# Designing a minibinder against thiosulfate sulfurtransferase

The target is thiosulfate sulfurtransferase from a Candidatus Thermofonsia Clade 3 bacterium.

Target sequence: MRTGDQVMAALGAPVKLVDVRSPQEFSGEQSRAKRFGHIPGAVNVPRASLVAPDGTLLPPEALREKFAQVGIDGRAPEIVTYCNAGVSASFGLLALRVAGFANSAVYDGSWKDWGNDDRRPIA

Starting binder: QRTVTLPRPRGRSSTLRIRLVPVSPDLYEVRISDADGVIRFSVRPPSGLSFDELVEIARDVLR

Here is the predicted structure of the unmutated complex.
Amino acid sequence: MRTGDQVMAALGAPVKLVDVRSPQEFSGEQSRAKRFGHIPGAVNVPRASLVAPDGTLLPPEALREKFAQVGIDGRAPEIVTYCNAGVSASFGLLALRVAGFANSAVYDGSWKDWGNDDRRPIA
Amino acid sequence: QRTVTLPRPRGRSSTLRIRLVPVSPDLYEVRISDADGVIRFSVRPPSGLSFDELVEIARDVLR
Repeated sequence: MRTGDQVMAALGAPVKLVDVRSPQEFSGEQSRAKRFGHIPGAVNVPRASLVAPDGTLLPPEALREKFAQVGIDGRAPEIVTYCNAGVSASFGLLALRVAGFANSAVYDGSWKDWGNDDRRPIA
Repeated sequence: QRTVTLPRPRGRSSTLRIRLVPVSPDLYEVRISDADGVIRFSVRPPSGLSFDELVEIARDVLR
């Protein structure tokens, strides 16, 4: 589990931030916080993309392919997931662990913490 | 096989929980929930991933 201050300190470091919100939330078209956008340097892997149409979690090899498409592979440093409030980020973390990415954590405060704090940069 | 419910460790302020239900030998239902929401999905274990292994992954997620 990571705090907003830990994520802030990690900006520009070799940490991969994974935003599991919808593409519309990532792009800044929509927001559940005061501000619109995403954490600088984050990549978007929407939660819905990690399951098949029947609601089944993608198998490990397909999950690895999804994460590789956003630059997360066997050499990835720490990976930190976030969402709006934490539940979807925990799902994303589970998907990462099933895919074999052990060095991974959740930013528990997520966008509700980051997007409501004027001190935090936004992309 | 039996239903497993994993609460977040004591001393945390989160109400996050993970419940795992072995529906059949090749299908598990998973529920991730907190005070604000719930996500339900299924897992078809790949070759080599047991229910016990999935439970340990879920336990790690809650740490």

All structures and binding outcomes here are computed predictions, and none has been measured in an experiment.

## Candidate 1

The substitution is Leu16 to Phe, on the binder's second strand, where the leucine rests against the target's Ser90. It is predicted to be severely damaging. The model no longer places the binder with confidence, perhaps because a rigid aromatic ring needs more room than this spot offers.

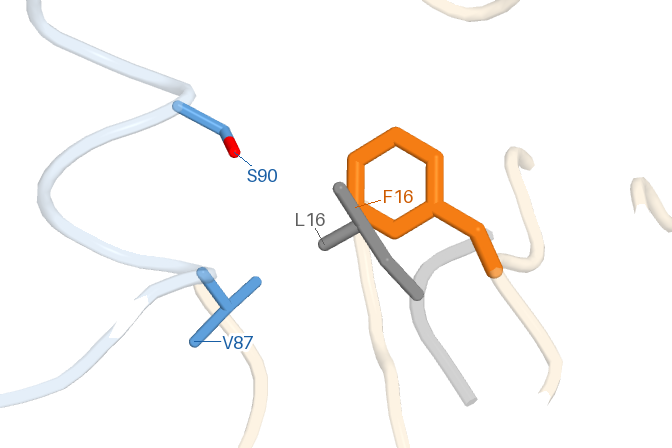
Leu16 to Phe near target Val87 and Ser90, with the old side chain in gray, the new one in orange and target residues in blue. Throughout, dashed lines are the polar contacts of just the one model drawn; a bond that most other predictions lack is treated as absent in the text.

## Candidate 2

On neighboring binder strands, Ile32 changes to Tyr and Ile39 to Gln. Both isoleucines touch target Val87 and Phe91, with Ile32 also reaching Ser90, and Ile39 reaching Arg47 and Ser88.

The modelled interaction gets much weaker, and no reliable binding arrangement emerges. Both substitutions bring polar groups to a largely hydrophobic patch, so either could be responsible.

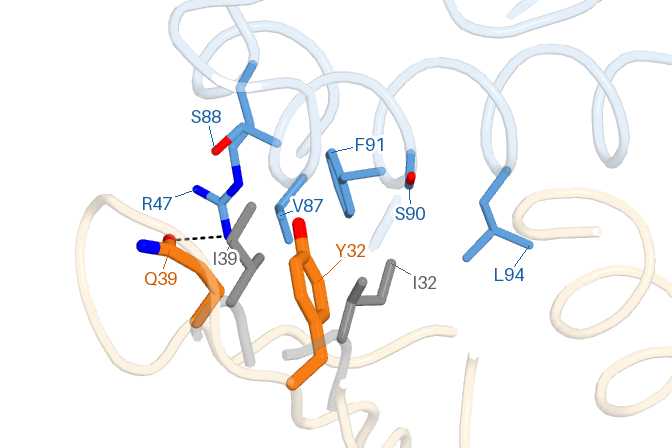
Ile32 to Tyr and Ile39 to Gln, with target Val87, Phe91 and nearby residues.

## Candidate 3

This candidate pairs Leu16 to Asn with Arg44 to Lys. In the baseline, the best design so far, the leucine touches target Ser90 and the arginine lies against target Thr56.

The pair is predicted to be tolerated, with no clear gain, so the baseline stays. Asn16 hydrogen-bonds to Ser90, while Lys44 keeps the Thr56 contact and adds a salt bridge to target Asp54. Such polar contacts may only repay the cost of shedding water.

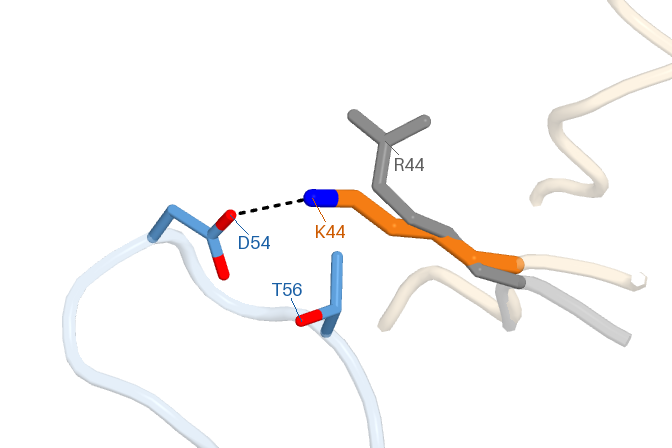
Arg44 to Lys, with target Asp54 and Thr56.

## Candidate 4

Here the binder takes Arg8 to Trp and Val43 to Pro. The arginine, in a loop, grazes target Met1 and Asp108, and the valine, on the fourth strand, sits against target Leu57.

By the model, this candidate is far less likely to bind, and its position on the target is uncertain. Proline could distort the strand right beside Ser42, whose backbone pairs with the target, but the tryptophan may also contribute.

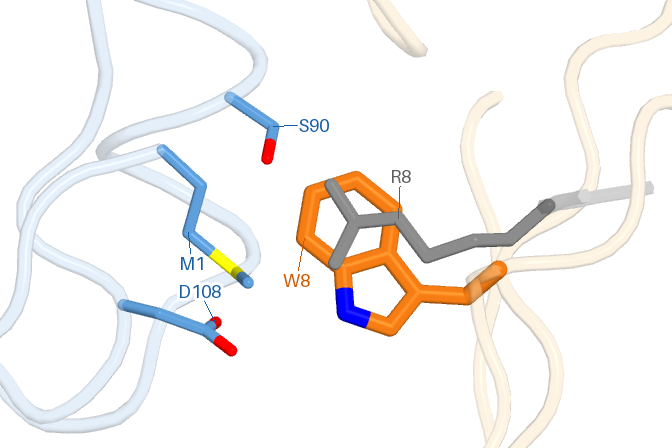
Arg8 to Trp, overlaid on the earlier design's pose, with target Met1, Ser90 and Asp108.

## Candidate 5

Phe41 changes to Tyr on the binder's fourth strand, and Asp60 to Asn on its helix. The phenylalanine nestles among target Leu57, Phe91 and Leu94, while the aspartate only brushes target Arg97.

The modelled interface deteriorates sharply, leaving no dependable pose. Burying a hydroxyl among hydrophobic residues could be costly, as could removing a negative charge near Arg97.

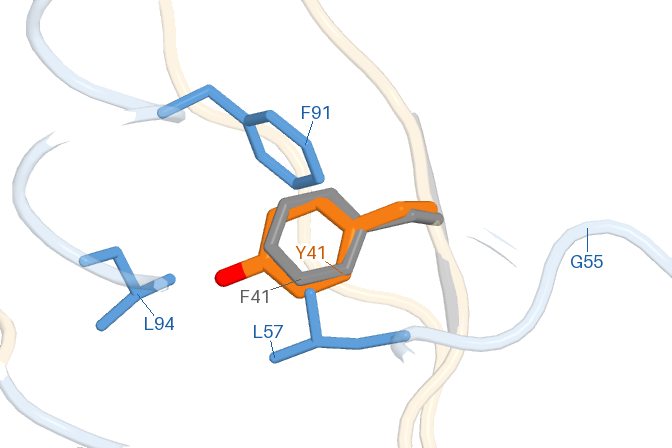
Phe41 to Tyr, with target Gly55, Leu57, Phe91 and Leu94.

## Candidate 6

The substitutions are Ile32 to Leu and Arg63 to Leu. Ile32 lies across target Val87, Ser90 and Phe91, whereas Arg63, the binder's terminal residue, has no consistent partner on the target.

Together they are predicted to weaken binding greatly, and the model cannot settle on a placement. Leucine branches farther from the backbone than isoleucine and may suit the strand less well, though losing the arginine could matter too.

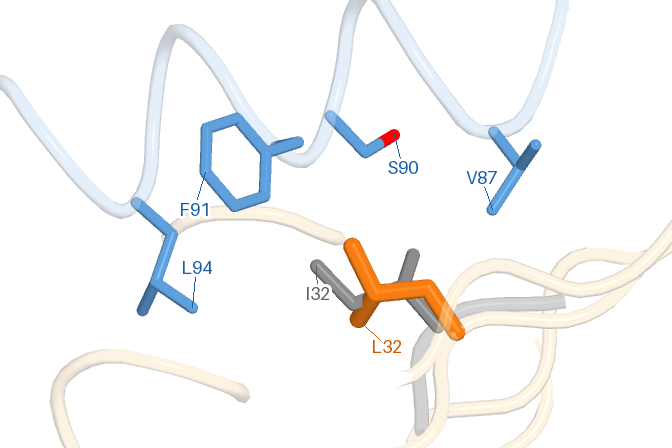
Ile32 to Leu, with target Val87, Ser90, Phe91 and Leu94.

## Candidate 7

Ile39 to Val trims one carbon from a fourth-strand side chain that meets target Arg47, Val87, Ser88 and Phe91. The modelled interaction gets stronger, and this candidate becomes the baseline.

Valine keeps the same partners. Elsewhere, the binder's Arg8 now hydrogen-bonds to the backbone of target Ala85 and leans on Asp108, and its Pro9 reaches target Met1. Binder Leu16 lets go of target Ser90, and binder Ile57 of target Val98. The smaller side chain, still hydrophobic and well suited to a strand, probably lets the binder settle into a better fit.

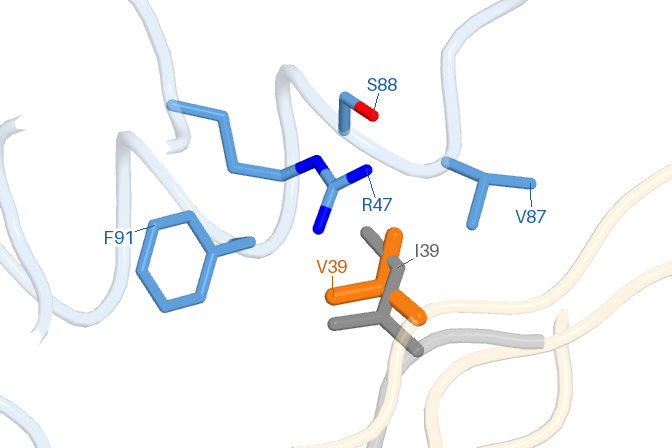
Ile39 to Val, with target Arg47, Val87, Ser88 and Phe91.

## Candidate 8

The binder now takes Ser47 to Tyr and Arg63 to Ala. The serine, in the loop after the fourth strand, makes no lasting target contact, while Arg63 in this baseline forms a backbone hydrogen bond with target Met1.

The combination is predicted to be highly damaging. Tyr47 reaches target Pro60 and Ala63 keeps the backbone bond, but binder Leu16, Ile32 and Leu62 lose touch with target Val87, Leu94 and Val106, respectively. Either substitution might be unsettling this hydrophobic packing.

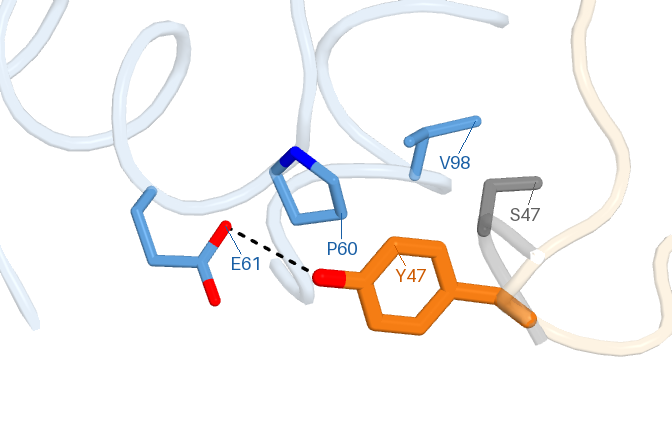
Ser47 to Tyr, with the old binder overlaid on the new pose beside target Pro60, Glu61 and Val98.

## Candidate 9

Ser47 to Tyr appears alone, replacing the loop serine that stays clear of the target. The modelled interaction gets far weaker.

The ring lies against target Pro59 and Pro60, but binder Ile32 and Ile57 both lose target Leu94, and binder Leu62 loses target Met1. A bulky residue at this edge seems to disturb more valuable contacts elsewhere.

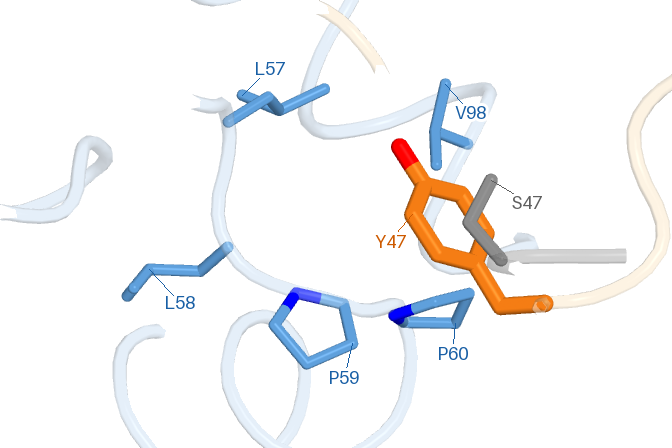
Ser47 to Tyr, with target Leu57, Pro59, Pro60 and nearby residues.

## Candidate 10

Gly11 to Arg joins Ser47 to Tyr, at two binder loop positions that lack steady target contacts. This candidate is less likely to bind than the baseline, by the model.

Tyr47 again meets target Pro59 and Pro60, and Arg11 finds no partner. The binder's Arg10 takes over from Arg8 at target Ala85 and Asp108, forming a salt bridge with the latter. That rearrangement may explain why the setback is milder than with the tyrosine alone.

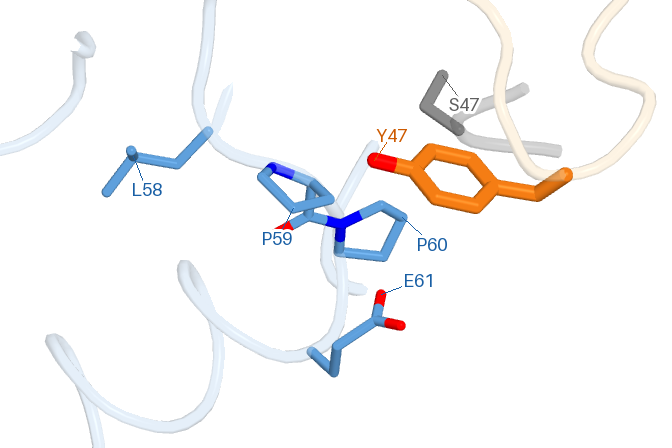
Ser47 to Tyr, with target Leu58, Pro59, Pro60 and Glu61.

## Candidate 11

Gly37 changes to Asp in a binder loop, and Asp60 to Glu in the helix. The glycine skims target Val87, and the aspartate has only glancing contact with target Leu93 and Arg97.

The pair is predicted to be advantageous, and both substitutions join Val39 in the new baseline. Asp37 rests on Val87 and forms a salt bridge with target Arg32, while Glu60 forms one with Arg97, plausibly thanks to its longer reach. Matching these target arginines with acids is the likely benefit, though the share of each substitution is unknown.

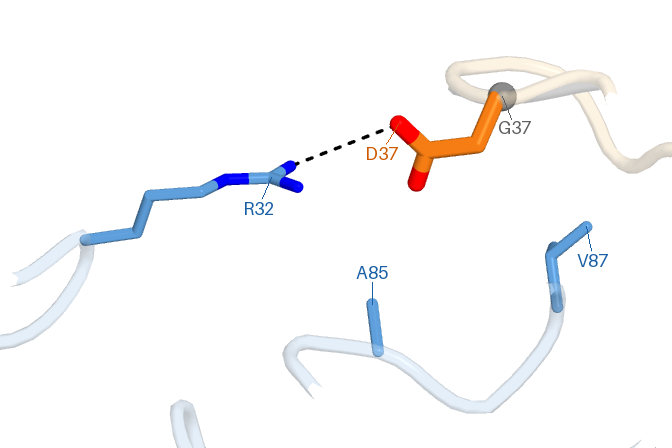
Gly37 to Asp, with target Arg32, Ala85 and Val87.

## Candidate 12

Arg63 to Ala shortens the binder's terminal residue, whose backbone hydrogen-bonds to target Met1. The substitution is predicted to weaken binding substantially.

That bond survives, but neighboring Leu62 comes away from target Val106 and Asp108, and binder Asp37 loses its salt bridge to target Arg32. The arginine may help position the binder's end indirectly, although its own contacts do not show how.

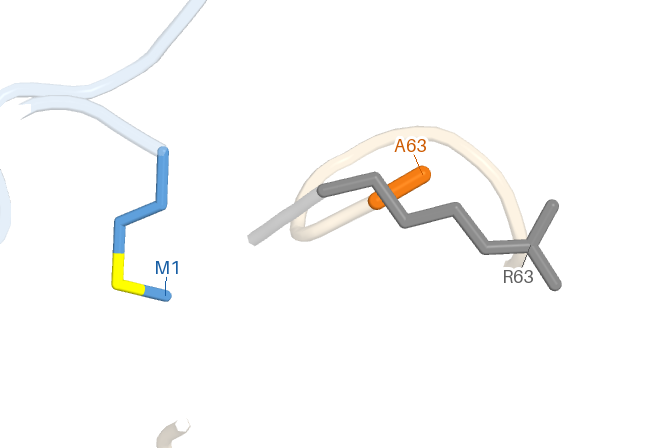
Arg63 to Ala, with target Met1.

## Candidate 13

This candidate combines Ser42 to Phe with Ser47 to Tyr. The backbone of Ser42, on the fourth strand, hydrogen-bonds to target Gly55 and Leu57, while Ser47 has no regular partner.

The modelled interface deteriorates markedly. Phe42 retains the backbone bonds and presses on target Gly55 and Thr56, and Tyr47 touches target Pro59, Pro60 and Val98. However, binder Ile32, Pro46 and Leu62 lose target Leu94, Pro60 and Val106, respectively, suggesting that the added bulk shifts the binder.

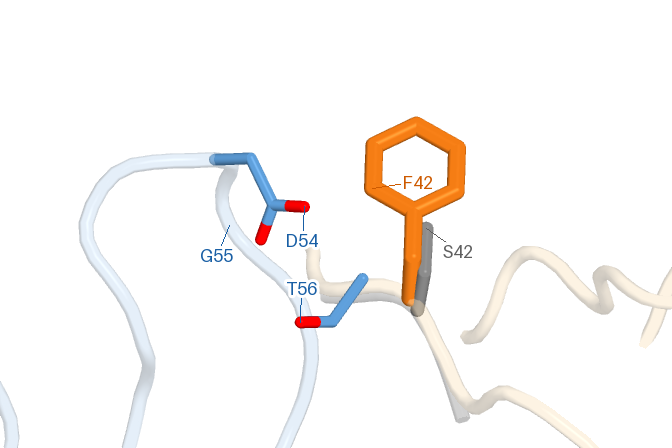
Ser42 to Phe, with target Asp54, Gly55 and Thr56.

## Candidate 14

Ser42 to Phe is the only substitution, at the residue whose backbone pairs with target Gly55 and Leu57. The model makes this candidate much less likely to bind.

The pairing holds and the ring touches target Gly55 and Thr56, yet binder Arg8 stops packing against target Asp108, Ile32 leaves target Leu94, and Asp37 loses its bridge to target Arg32. Accommodating the ring probably displaces the rest of the interface.

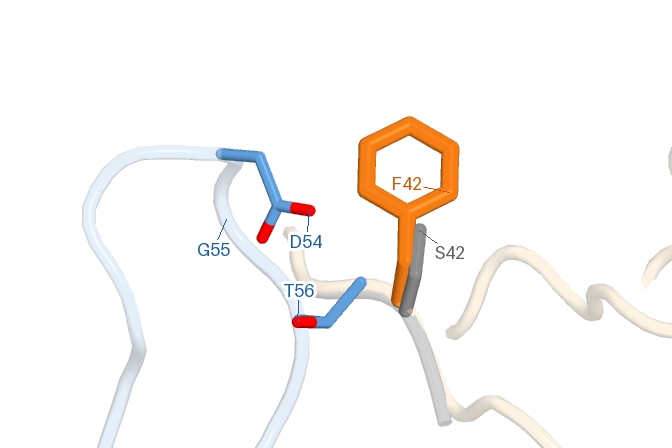
Ser42 to Phe, with target Asp54, Gly55 and Thr56.

## Candidate 15

Pro25 to Glu accompanies Ser47 to Tyr. Neither original loop residue engages the target consistently. The modelled interaction gets considerably weaker.

The replacements make no steady contact either, and despite some new packing elsewhere, binder Arg8 loses its hold on target Ala85 and Asp108. The tyrosine may act through the shape of its loop, but the contacts leave the cause open.

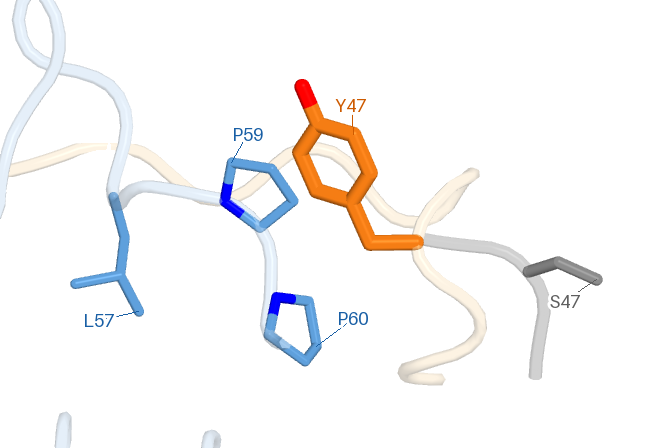
Ser47 to Tyr, with the old binder overlaid on the new pose beside target Leu57, Pro59 and Pro60.

## Candidate 16

The binder takes Thr3 to Val, on its first strand and out of contact with the target, along with Ser42 to Phe, where the backbone bonds to target Gly55 and Leu57. A large drop in binding is predicted.

Val3 stays off the interface, and Phe42 again lies on target Gly55 and Thr56. The losses at target Asp108, Leu94 and Arg32 match those of candidate 14, pointing to the phenylalanine as the likely cause.

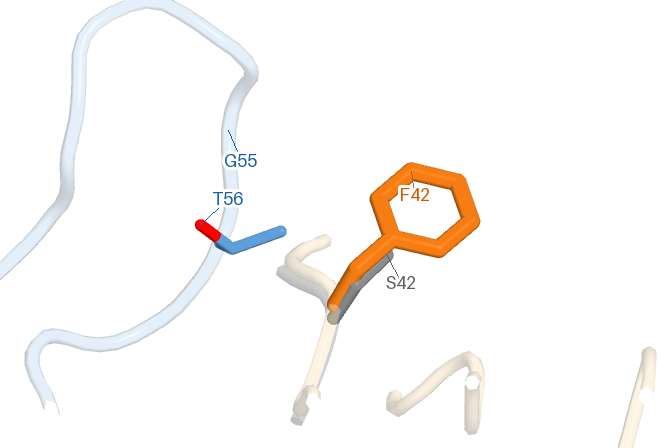
Ser42 to Phe, with target Gly55 and Thr56.

## Candidate 17

Arg12 to Asp comes with Ser47 to Tyr. The loop arginine hydrogen-bonds to the backbone of target Ala85 and Asp108 and forms a salt bridge with Asp108, while the serine has no steady contact.

The pair is predicted to be damaging. Asp12 keeps none of those interactions, binder Arg8 also loses its bond to Ala85, and Tyr47 sits on target Pro59 and Pro60. An acid might be repelled by Asp108, but the tyrosine could account for the decline by itself.

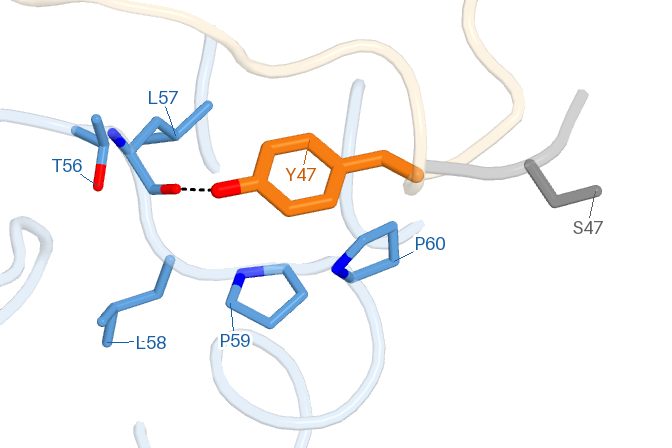
Ser47 to Tyr, with the old binder overlaid on the new pose beside target Pro59, Pro60 and nearby residues.

## Candidate 18

Ser47 to Tyr is made alone on the current baseline, where the serine still has no consistent target partner. It is predicted to weaken binding sharply.

Tyr47 touches target Pro60, and binder Phe41 and Ile57 pick up target Leu57 and Val98. Meanwhile, binder Arg8 loses its bond to target Ala85 and its packing on Asp108, and Pro9 leaves target Met1. The tyrosine again appears to disturb distant contacts. Since candidate 17 fares less badly, Arg12 cannot be called essential.

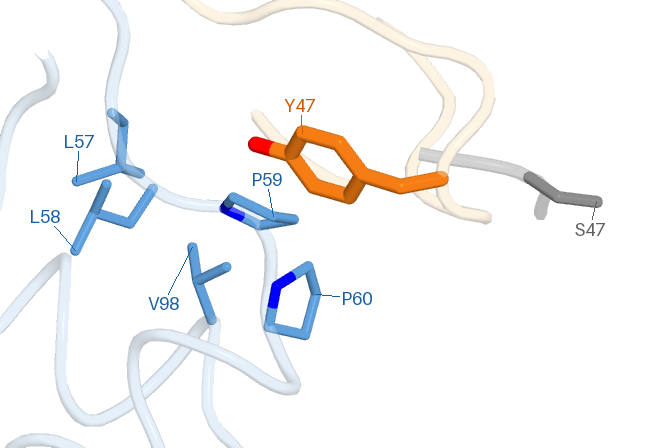
Ser47 to Tyr, with the old binder overlaid on the new pose beside target Leu57, Pro59, Pro60 and nearby residues.

## The best design

Candidate 11 is the best overall, carrying Gly37 to Asp, Ile39 to Val and Asp60 to Glu. It has a confidently modelled interface and is predicted to bind far better than the starting design.

Final binder: QRTVTLPRPRGRSSTLRIRLVPVSPDLYEVRISDADDVVRFSVRPPSGLSFDELVEIAREVLR

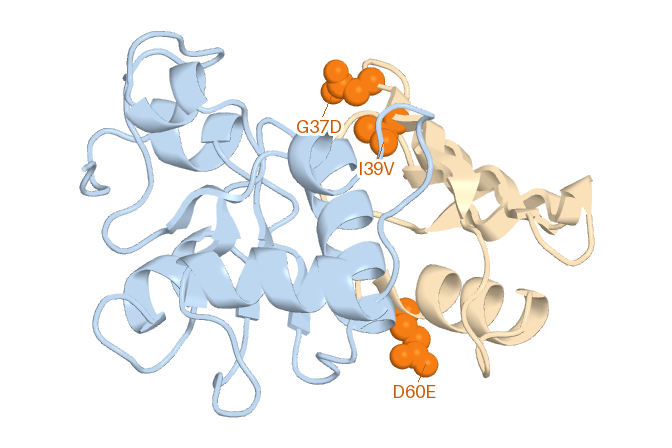
The whole final complex, with the target in pale blue, the binder in pale orange and side chains that differ from the start as orange spheres.

## What this target wants

The predictions favor close hydrophobic packing on target Val87, Phe91 and Leu94, supplied by the binder's Ile32, Val39 and Phe41 and by Ile57 and Val61 on its helix. At position 39, valine is preferred to isoleucine. Alongside, binder Ser42 pairs its backbone with target Gly55 and Leu57, and Val43 covers Leu57.

Around this core, the model favors complementary charges: binder Asp37 and Glu60 facing target Arg32 and Arg97, and binder Arg8 and Arg12 near target Asp108. At the binder's end, Leu62 rests on target Met1 and Val106, and position 63 does better with arginine than with alanine.

The predictions argue against aromatic rings at binder positions 16, 42 and 47. Polar replacements in the core, leucine at 32 and proline at 43 also deserve caution, though they appear only alongside other substitutions. On this target, a new contact at the edge often comes at the expense of the modelled fit elsewhere.